Client: The target is a bacterial hydrogenase formation chaperone of the HypC/HybG/HupF family: MCLTIPKKVIEIRGGGIVVAEDIRGDRQEFKTIVQLEIGDYVATQQNMVIQKMEKEEAEEIFDMINSKGDF

The starting binder is a nanobody: QVQLVESGGGLVQAGGSLRLSCAASGFTVEDRSAGWYRQAPGKEREFVAAIDNDGGNTYYADSVKGRFTISRDNAKNTVYLQMNSLKPEDTAVYYCAVVDDDPDNREGVTPYWGQGTQVTVSS

In silico complex, binder last:
Amino acid sequence: MCLTIPKKVIEIRGGGIVVAEDIRGDRQEFKTIVQLEIGDYVATQQNMVIQKMEKEEAEEIFDMINSKGDF
Amino acid sequence: QVQLVESGGGLVQAGGSLRLSCAASGFTVEDRSAGWYRQAPGKEREFVAAIDNDGGNTYYADSVKGRFTISRDNAKNTVYLQMNSLKPEDTAVYYCAVVDDDPDNREGVTPYWGQGTQVTVSS
Repeated sequence: MCLTIPKKVIEIRGGGIVVAEDIRGDRQEFKTIVQLEIGDYVATQQNMVIQKMEKEEAEEIFDMINSKGDF
Repeated sequence: QVQLVESGGGLVQAGGSLRLSCAASGFTVEDRSAGWYRQAPGKEREFVAAIDNDGGNTYYADSVKGRFTISRDNAKNTVYLQMNSLKPEDTAVYYCAVVDDDPDNREGVTPYWGQGTQVTVSS
């Protein structure tokens, strides 16, 4: 079982392009063929979203990091 | 009217090969990202392969790398998955997906999906 750090979709640009933000707040464009909405969490390879992550698990990871005060 | 029609599945012995096709109608696959996912009974749908919209960059799950090849034939408006050296663990329903290239859809991304084609690899 691999530890996957989620990225959060913050913008839908159309044309199969989204912007996602990693836990450090860095933003990147990704191409996707996966069904996505703003607020979804994703796993990526390079510039492609390959899979949606389960929201509850991804939010627990983000909350755990935020509770450490690493804003 | 948009359709994706998968074909090429079937029963094959381990070590064999199959070529899956995903023929599109109502839109072009050129300049669109496309991919293959699979789902075995009792498992979640998993990523197999993708080809991006602008250079033919390809992406593969580690479990299929070196055995499967995704490609696109724009003249036939078709995405392919060449599957070589098949193993029993490759048994699944294989689904083709192509991105909906609607520039006005700012609420979400929804791909077009085929209905799937069964691949069964016997030992």

How does it sit on the target?

Consultant: Structures and outcomes here are computed rather than measured, so experiments might disagree. Numbering is sequential along each chain.

The binder's framework Tyr37 lies against target Ile33 and Val34, while Phe47 covers target Ile50. In CDR2, Asp52 and Asp54 form salt bridges with target Lys31, Asn53 hydrogen-bonds to it, and Tyr59 rests on target Gln45 and Met48. CDR3 reaches target Ile12, Gly15, Gly16, Thr32 and Val34 through Leu36.

Client: Were the binder to carry Asp52 to Gly, Asp54 to Glu and Tyr59 to Arg, how would it fare?

Consultant: Likely far worse than the start, which remains the incumbent. No reliable pose emerges. Removing a negative charge beside target Lys31 and an aromatic ring from target Met48 could both hurt, but their effects cannot be separated.

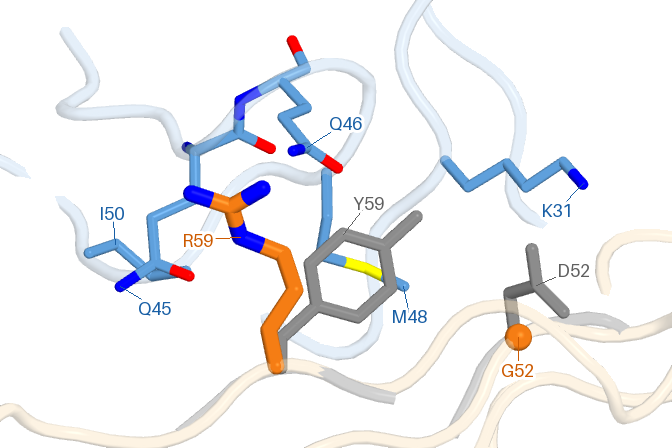
Tyr59 to Arg and Asp52 to Gly are overlaid on the earlier pose near target Lys31, Gln45 and Met48, with old side chains gray, new ones orange and target residues blue. Dashes in these pictures mark polar contacts in a single prediction; the discussion ignores those that don't recur across predictions.

Client: Do Val99 to Ala and Asn105 to Ala leave the target bound more firmly?

Consultant: Yes, in the prediction, and this design becomes the incumbent. Position 99 gives up its packing against target Gly16, but Ala105, Asp102 and Arg106 gain hydrogen bonds to the backbone of target Gly14, Gly15 and Arg13, respectively. Smaller side chains may let CDR3 settle closer, though neither mutation is tested alone.

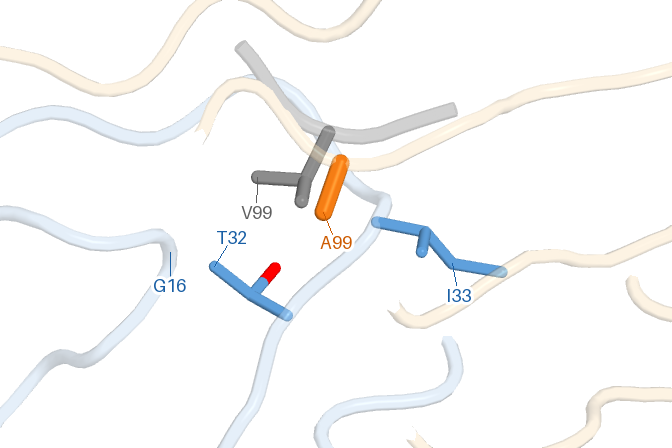
Val99 to Ala appears beside target Gly16, Thr32 and Ile33.

Client: With Ala50 to Lys, would the binder hold on more firmly?

Consultant: No, the predicted hold is far weaker. Ala50 in CDR2 just grazes target Ile33 and Met48, and the variant cannot be placed with confidence. A long, charged side chain probably fits poorly against that hydrophobic surface.

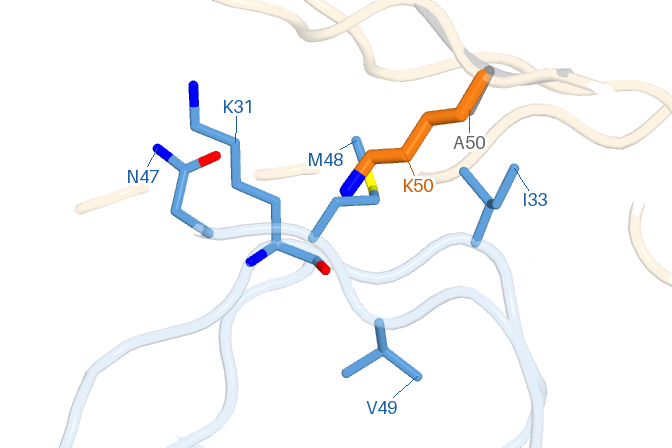
Ala50 to Lys is overlaid on the earlier pose near target Ile33 and Met48.

Client: How would Gly108 to Val fare against the incumbent?

Consultant: Likely better, so it carries forward. Glycine hardly reaches the target, whereas valine rests against target Glu37, and neighboring Val109 gains packing with target Leu36. The branched side chain plausibly adds contact surface while restricting CDR3's flexibility.

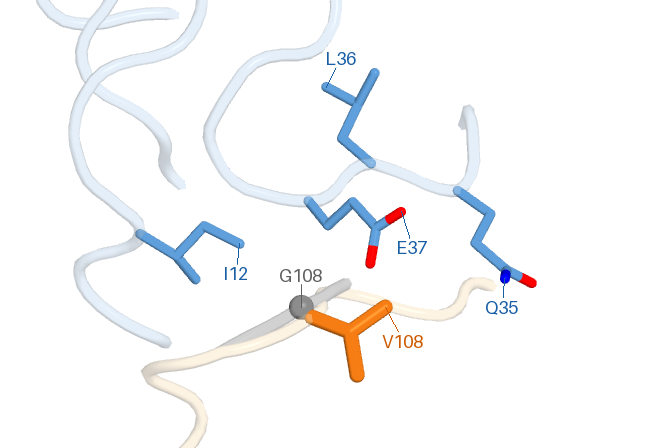
Gly108 to Val is shown with target Ile12, Leu36 and Glu37.

Client: I'm curious whether Ser33 to Ala tightens the grip.

Consultant: No, it is expected to loosen it. This CDR1 position goes from brushing target Met48 to nestling against it, but binder Tyr60 loses its backbone hydrogen bond to target Gln45. That loss may outweigh the gain.

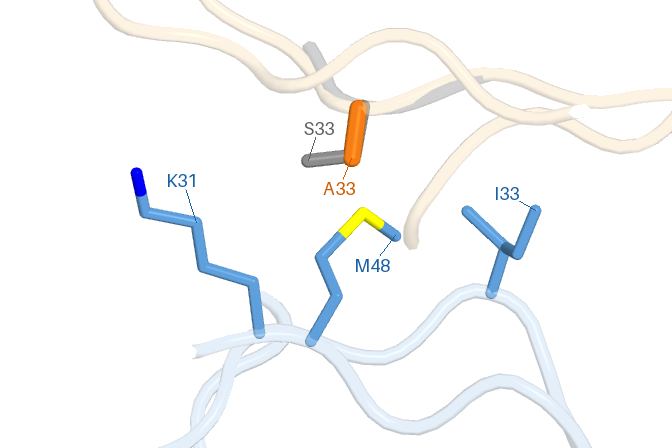
Ser33 to Ala sits near target Lys31, Ile33 and Met48.

Client: Given Pro111 to Thr, would the binder hold on more firmly?

Consultant: No, about as firmly as before in the prediction, so the incumbent stays. Proline lies along target Ile33 through Gln35; threonine trades some of that packing for hydrogen bonds to the backbone of Ile33 and Gln35. CDR3 also loses backbone bonds to target Gly14 and Gly16, perhaps cancelling the benefit.

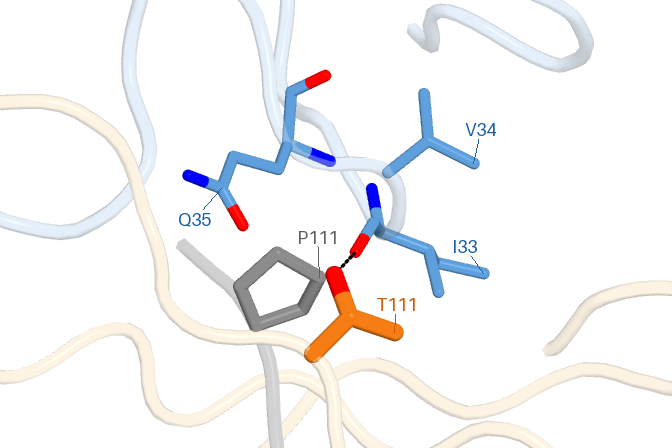
Pro111 to Thr is drawn with target Ile33, Val34 and Gln35.

Client: Were it to carry Asp101 to Gln and Pro111 to Lys, how would it compare?

Consultant: Likely worse. Position 101 stays peripheral, while Lys111 finds no stable contact to replace proline's. Binder Val109 also loses its backbone bond with target Leu36. Lysine looks the likelier cause, although the pairing leaves that open.

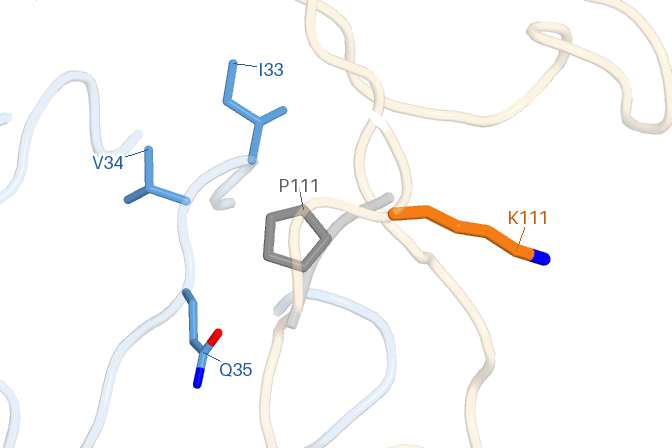
Pro111 to Lys appears beside target Ile33, Val34 and Gln35.

Client: Do Ala105 to Ser and Arg106 to Glu leave the target more tightly bound?

Consultant: No, less tightly, as modelled. CDR3 loses its hydrogen bonds to target Arg13, Gly14 and Gly15. These involve the target's backbone, so a shifted loop may matter as much as the charge reversal.

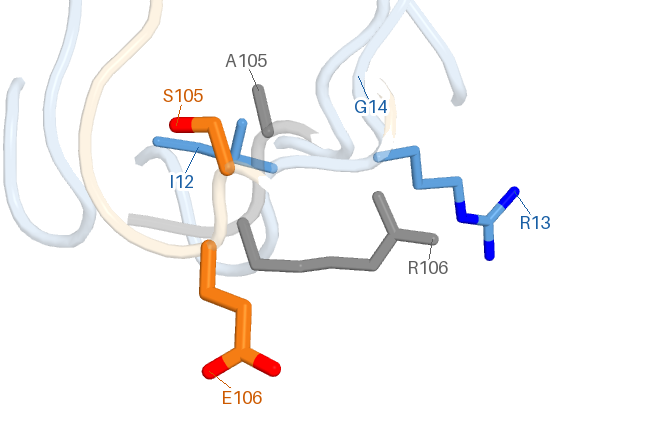
Arg106 to Glu and Ala105 to Ser are shown with target Ile12, Arg13 and Gly14.

Client: Would Ile51 to Val give a firmer hold?

Consultant: No, the computed hold is about the same, and the mutation is not kept. Either residue at this CDR2 position only skims target Met48, so one carbon fewer seems to matter little.

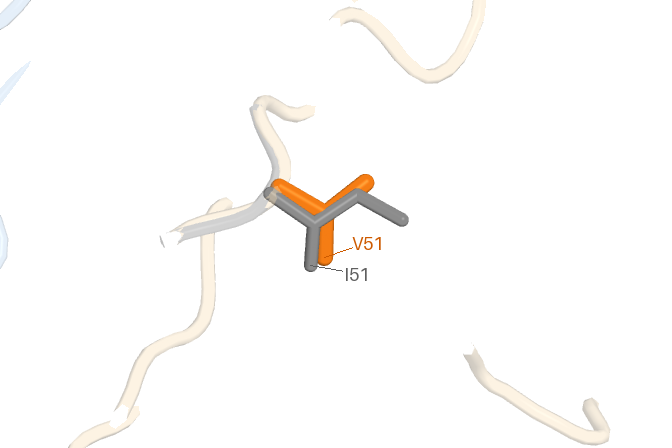
Ile51 to Val is shown with no target residue close enough to draw.

Client: How would a design with Asp101 to Lys and Pro103 to Ser fare?

Consultant: Likely worse than the incumbent. Both positions have only marginal contact around target Gly15, before and after, so the contacts do not explain the result.

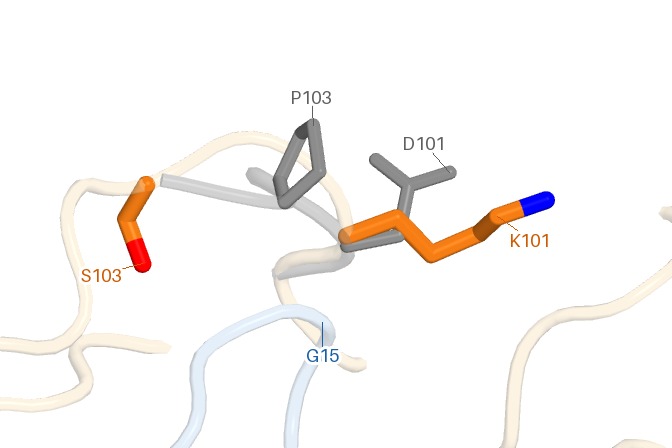
Pro103 to Ser and Asp101 to Lys appear near target Gly15, with the old binder overlaid on the new pose.

Client: I wonder whether Tyr59 to Trp with Pro103 to Leu binds more firmly.

Consultant: No, the prediction is less firmly. Tryptophan keeps contact with target Gln45 and Met48 and bonds to the Gln45 backbone, but leaves target Gln46, and binder Tyr60 loses its own bond to Gln45. Position 103 stays peripheral. Either the larger ring or the loss of proline's rigidity could be responsible.

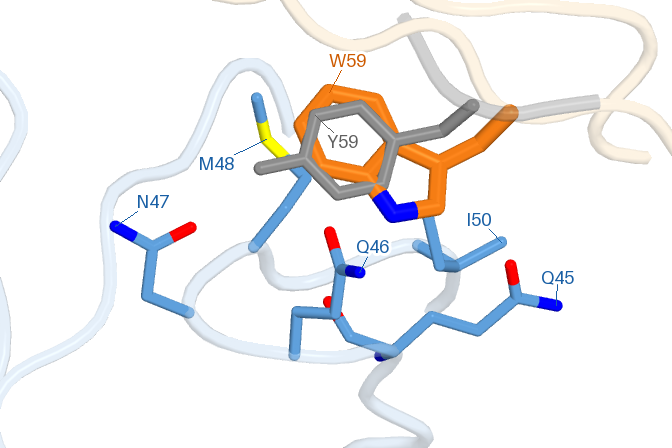
Tyr59 to Trp is drawn beside target Gln45, Gln46 and Met48.

Client: With Asp101 to Thr and Pro111 to Ser, would the hold be stronger?

Consultant: No, it is expected to be about level, leaving the incumbent in place. Thr101 settles against target Gly15, and Ser111 bonds to the backbone of target Ile33. Losing proline's packing and binder Asp100's backbone bond to target Gly16 may offset these gains.

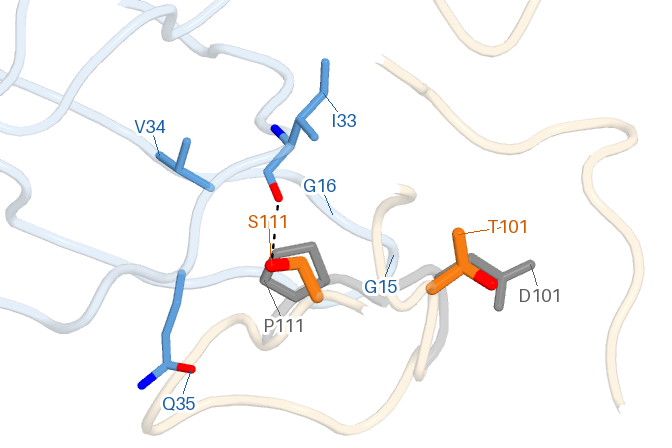
Pro111 to Ser and Asp101 to Thr are shown with target Gly15, Gly16 and Ile33 through Gln35.

Client: Were the binder to carry Ala50 to Met and Ala105 to Asn, how would it do?

Consultant: Likely far worse. Met50 presses against target Met48, but binder Tyr59 loses its packing with target Gln45. With asparagine back at 105, the bonds to the backbone of target Arg13 and Gly14 disappear. Extra bulk may be disruptive at either site.

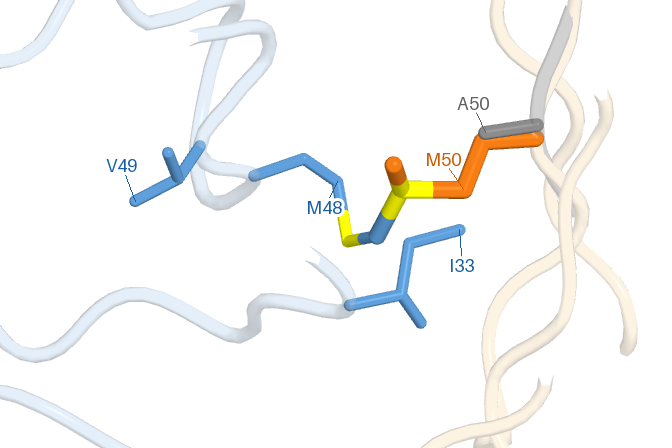
Ala50 to Met sits beside target Ile33, Met48 and Val49.

Client: Do Ala34 to Leu and Asn53 to Phe leave the target bound more firmly?

Consultant: No, predicted binding is far weaker, with no dependable pose. Phenylalanine cannot supply asparagine's side-chain hydrogen bond to target Lys31. Leucine might also fit badly in CDR1, where Ala34 scarcely meets target Ile33, but neither explanation is isolated.

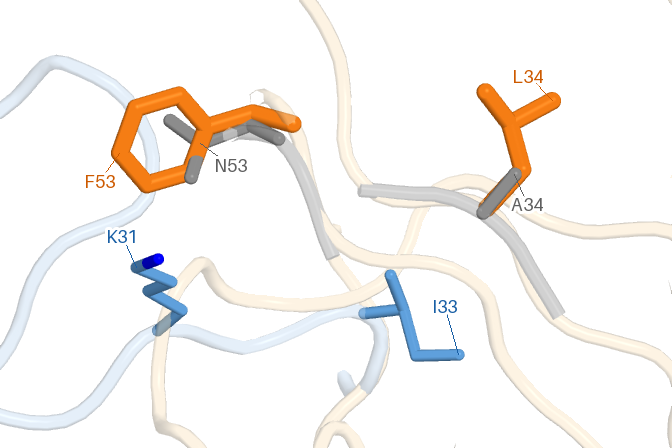
Asn53 to Phe and Ala34 to Leu are overlaid on the earlier pose near target Lys31 and Ile33.

Client: Would Ala50 to Ser with Val108 to Thr hold on more firmly?

Consultant: No, less firmly in the model. Ser50 keeps alanine's faint contacts, but Thr108 loses valine's packing against target Glu37, and Val109 loses its packing against target Leu36. Both mutations add a hydroxyl where a nonpolar side chain may suit better.

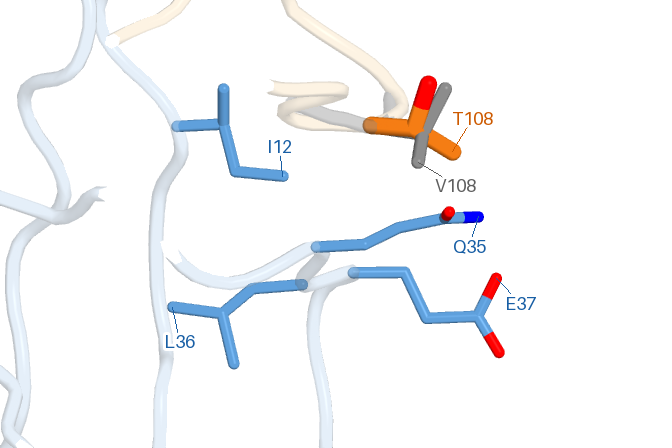
Val108 to Thr appears with target Ile12, Leu36 and Glu37.

Client: How would Ala34 to Met, Ala99 to Pro and Pro111 to Thr fare together?

Consultant: Likely better, making this the incumbent. Pro99 fits against target Ile33, which alanine only grazes, while Met34 stays marginal. Thr111 bonds to the backbone of target Ile33 and Gln35 and lies against Val34 and Gln35. Binder Asp52, however, loses its salt bridge to target Lys31. Since Pro111 to Thr alone comes out level, the gain presumably needs at least one of the other mutations.

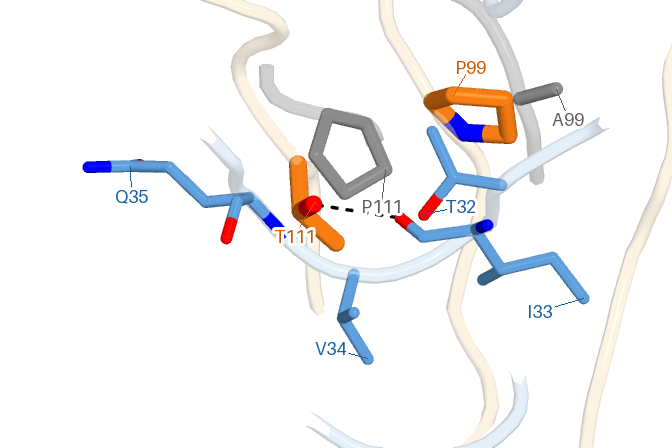
Pro111 to Thr and Ala99 to Pro are drawn with target Thr32 through Gln35.

Client: I'm curious whether Asp54 to Tyr and Thr111 to Leu strengthen binding.

Consultant: No, the computed binding is far weaker, and no trustworthy pose results. Asp54 only brushes target Lys31 in the incumbent, while leucine lacks the hydroxyl that Thr111 offers the target's backbone. That loss is a plausible cause, but so is tyrosine's bulk.

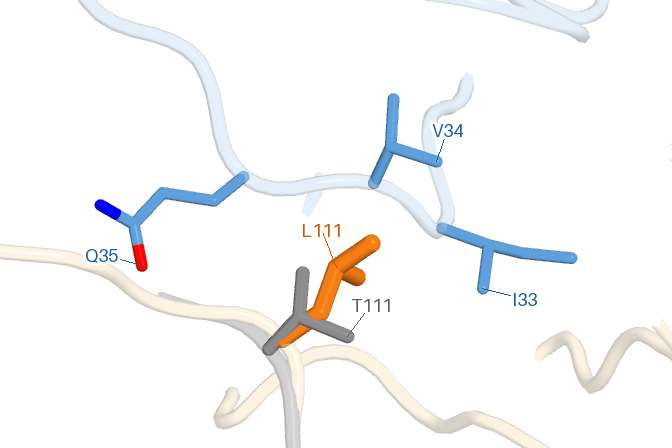
Thr111 to Leu is overlaid on the earlier pose near target Ile33, Val34 and Gln35.

Client: Which design is best overall?

Consultant: The one carrying Ala34 to Met, Val99 to Pro, Asn105 to Ala, Gly108 to Val and Pro111 to Thr. It is predicted to bind far better than the start, with moderate confidence in its interface.

Its sequence is: QVQLVESGGGLVQAGGSLRLSCAASGFTVEDRSMGWYRQAPGKEREFVAAIDNDGGNTYYADSVKGRFTISRDNAKNTVYLQMNSLKPEDTAVYYCAVPDDDPDAREVVTTYWGQGTQVTVSS

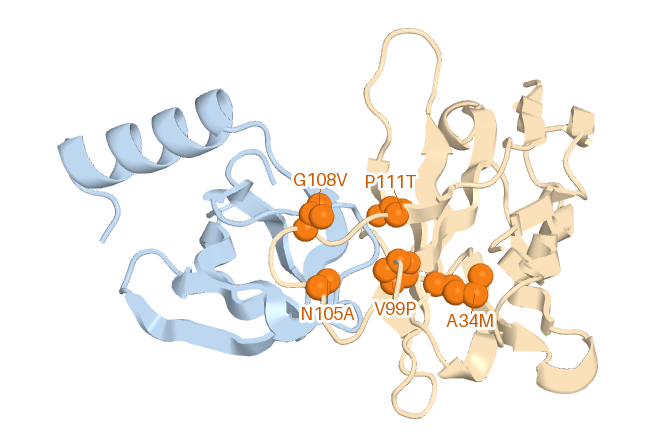
The final complex shows the target in pale blue and the binder in pale orange, with side chains that differ from the start as orange spheres.

Client: What does this target want from a binder?

Consultant: The predictions favor a CDR3 that hydrogen-bonds to the target's backbone. Binder Asp102, Ala105 and Arg106 engage target Arg13 through Gly15, while binder Val109 and Thr111 engage target Ile33, Gln35 and Leu36. Compact side chains suit this loop: alanine at 105, valine at 108, and proline at 99 with threonine at 111, in the company of Met34.

They also favor keeping the binder's aromatic Tyr37, Phe47 and Tyr59 against target Val34, Ile50 and Met48, although the first two go untested. Polar Asn53 retains its bond to target Lys31, whereas the starting salt bridges appear dispensable.

The clearest thing to avoid is lysine at binder position 50, where alanine fares best; alanine at 33 also does worse by itself. On the less direct evidence of combined mutations, the predictions disfavor lysine or leucine at 111, aromatic rings at 53 or 54, and replacing Pro103 or Arg106.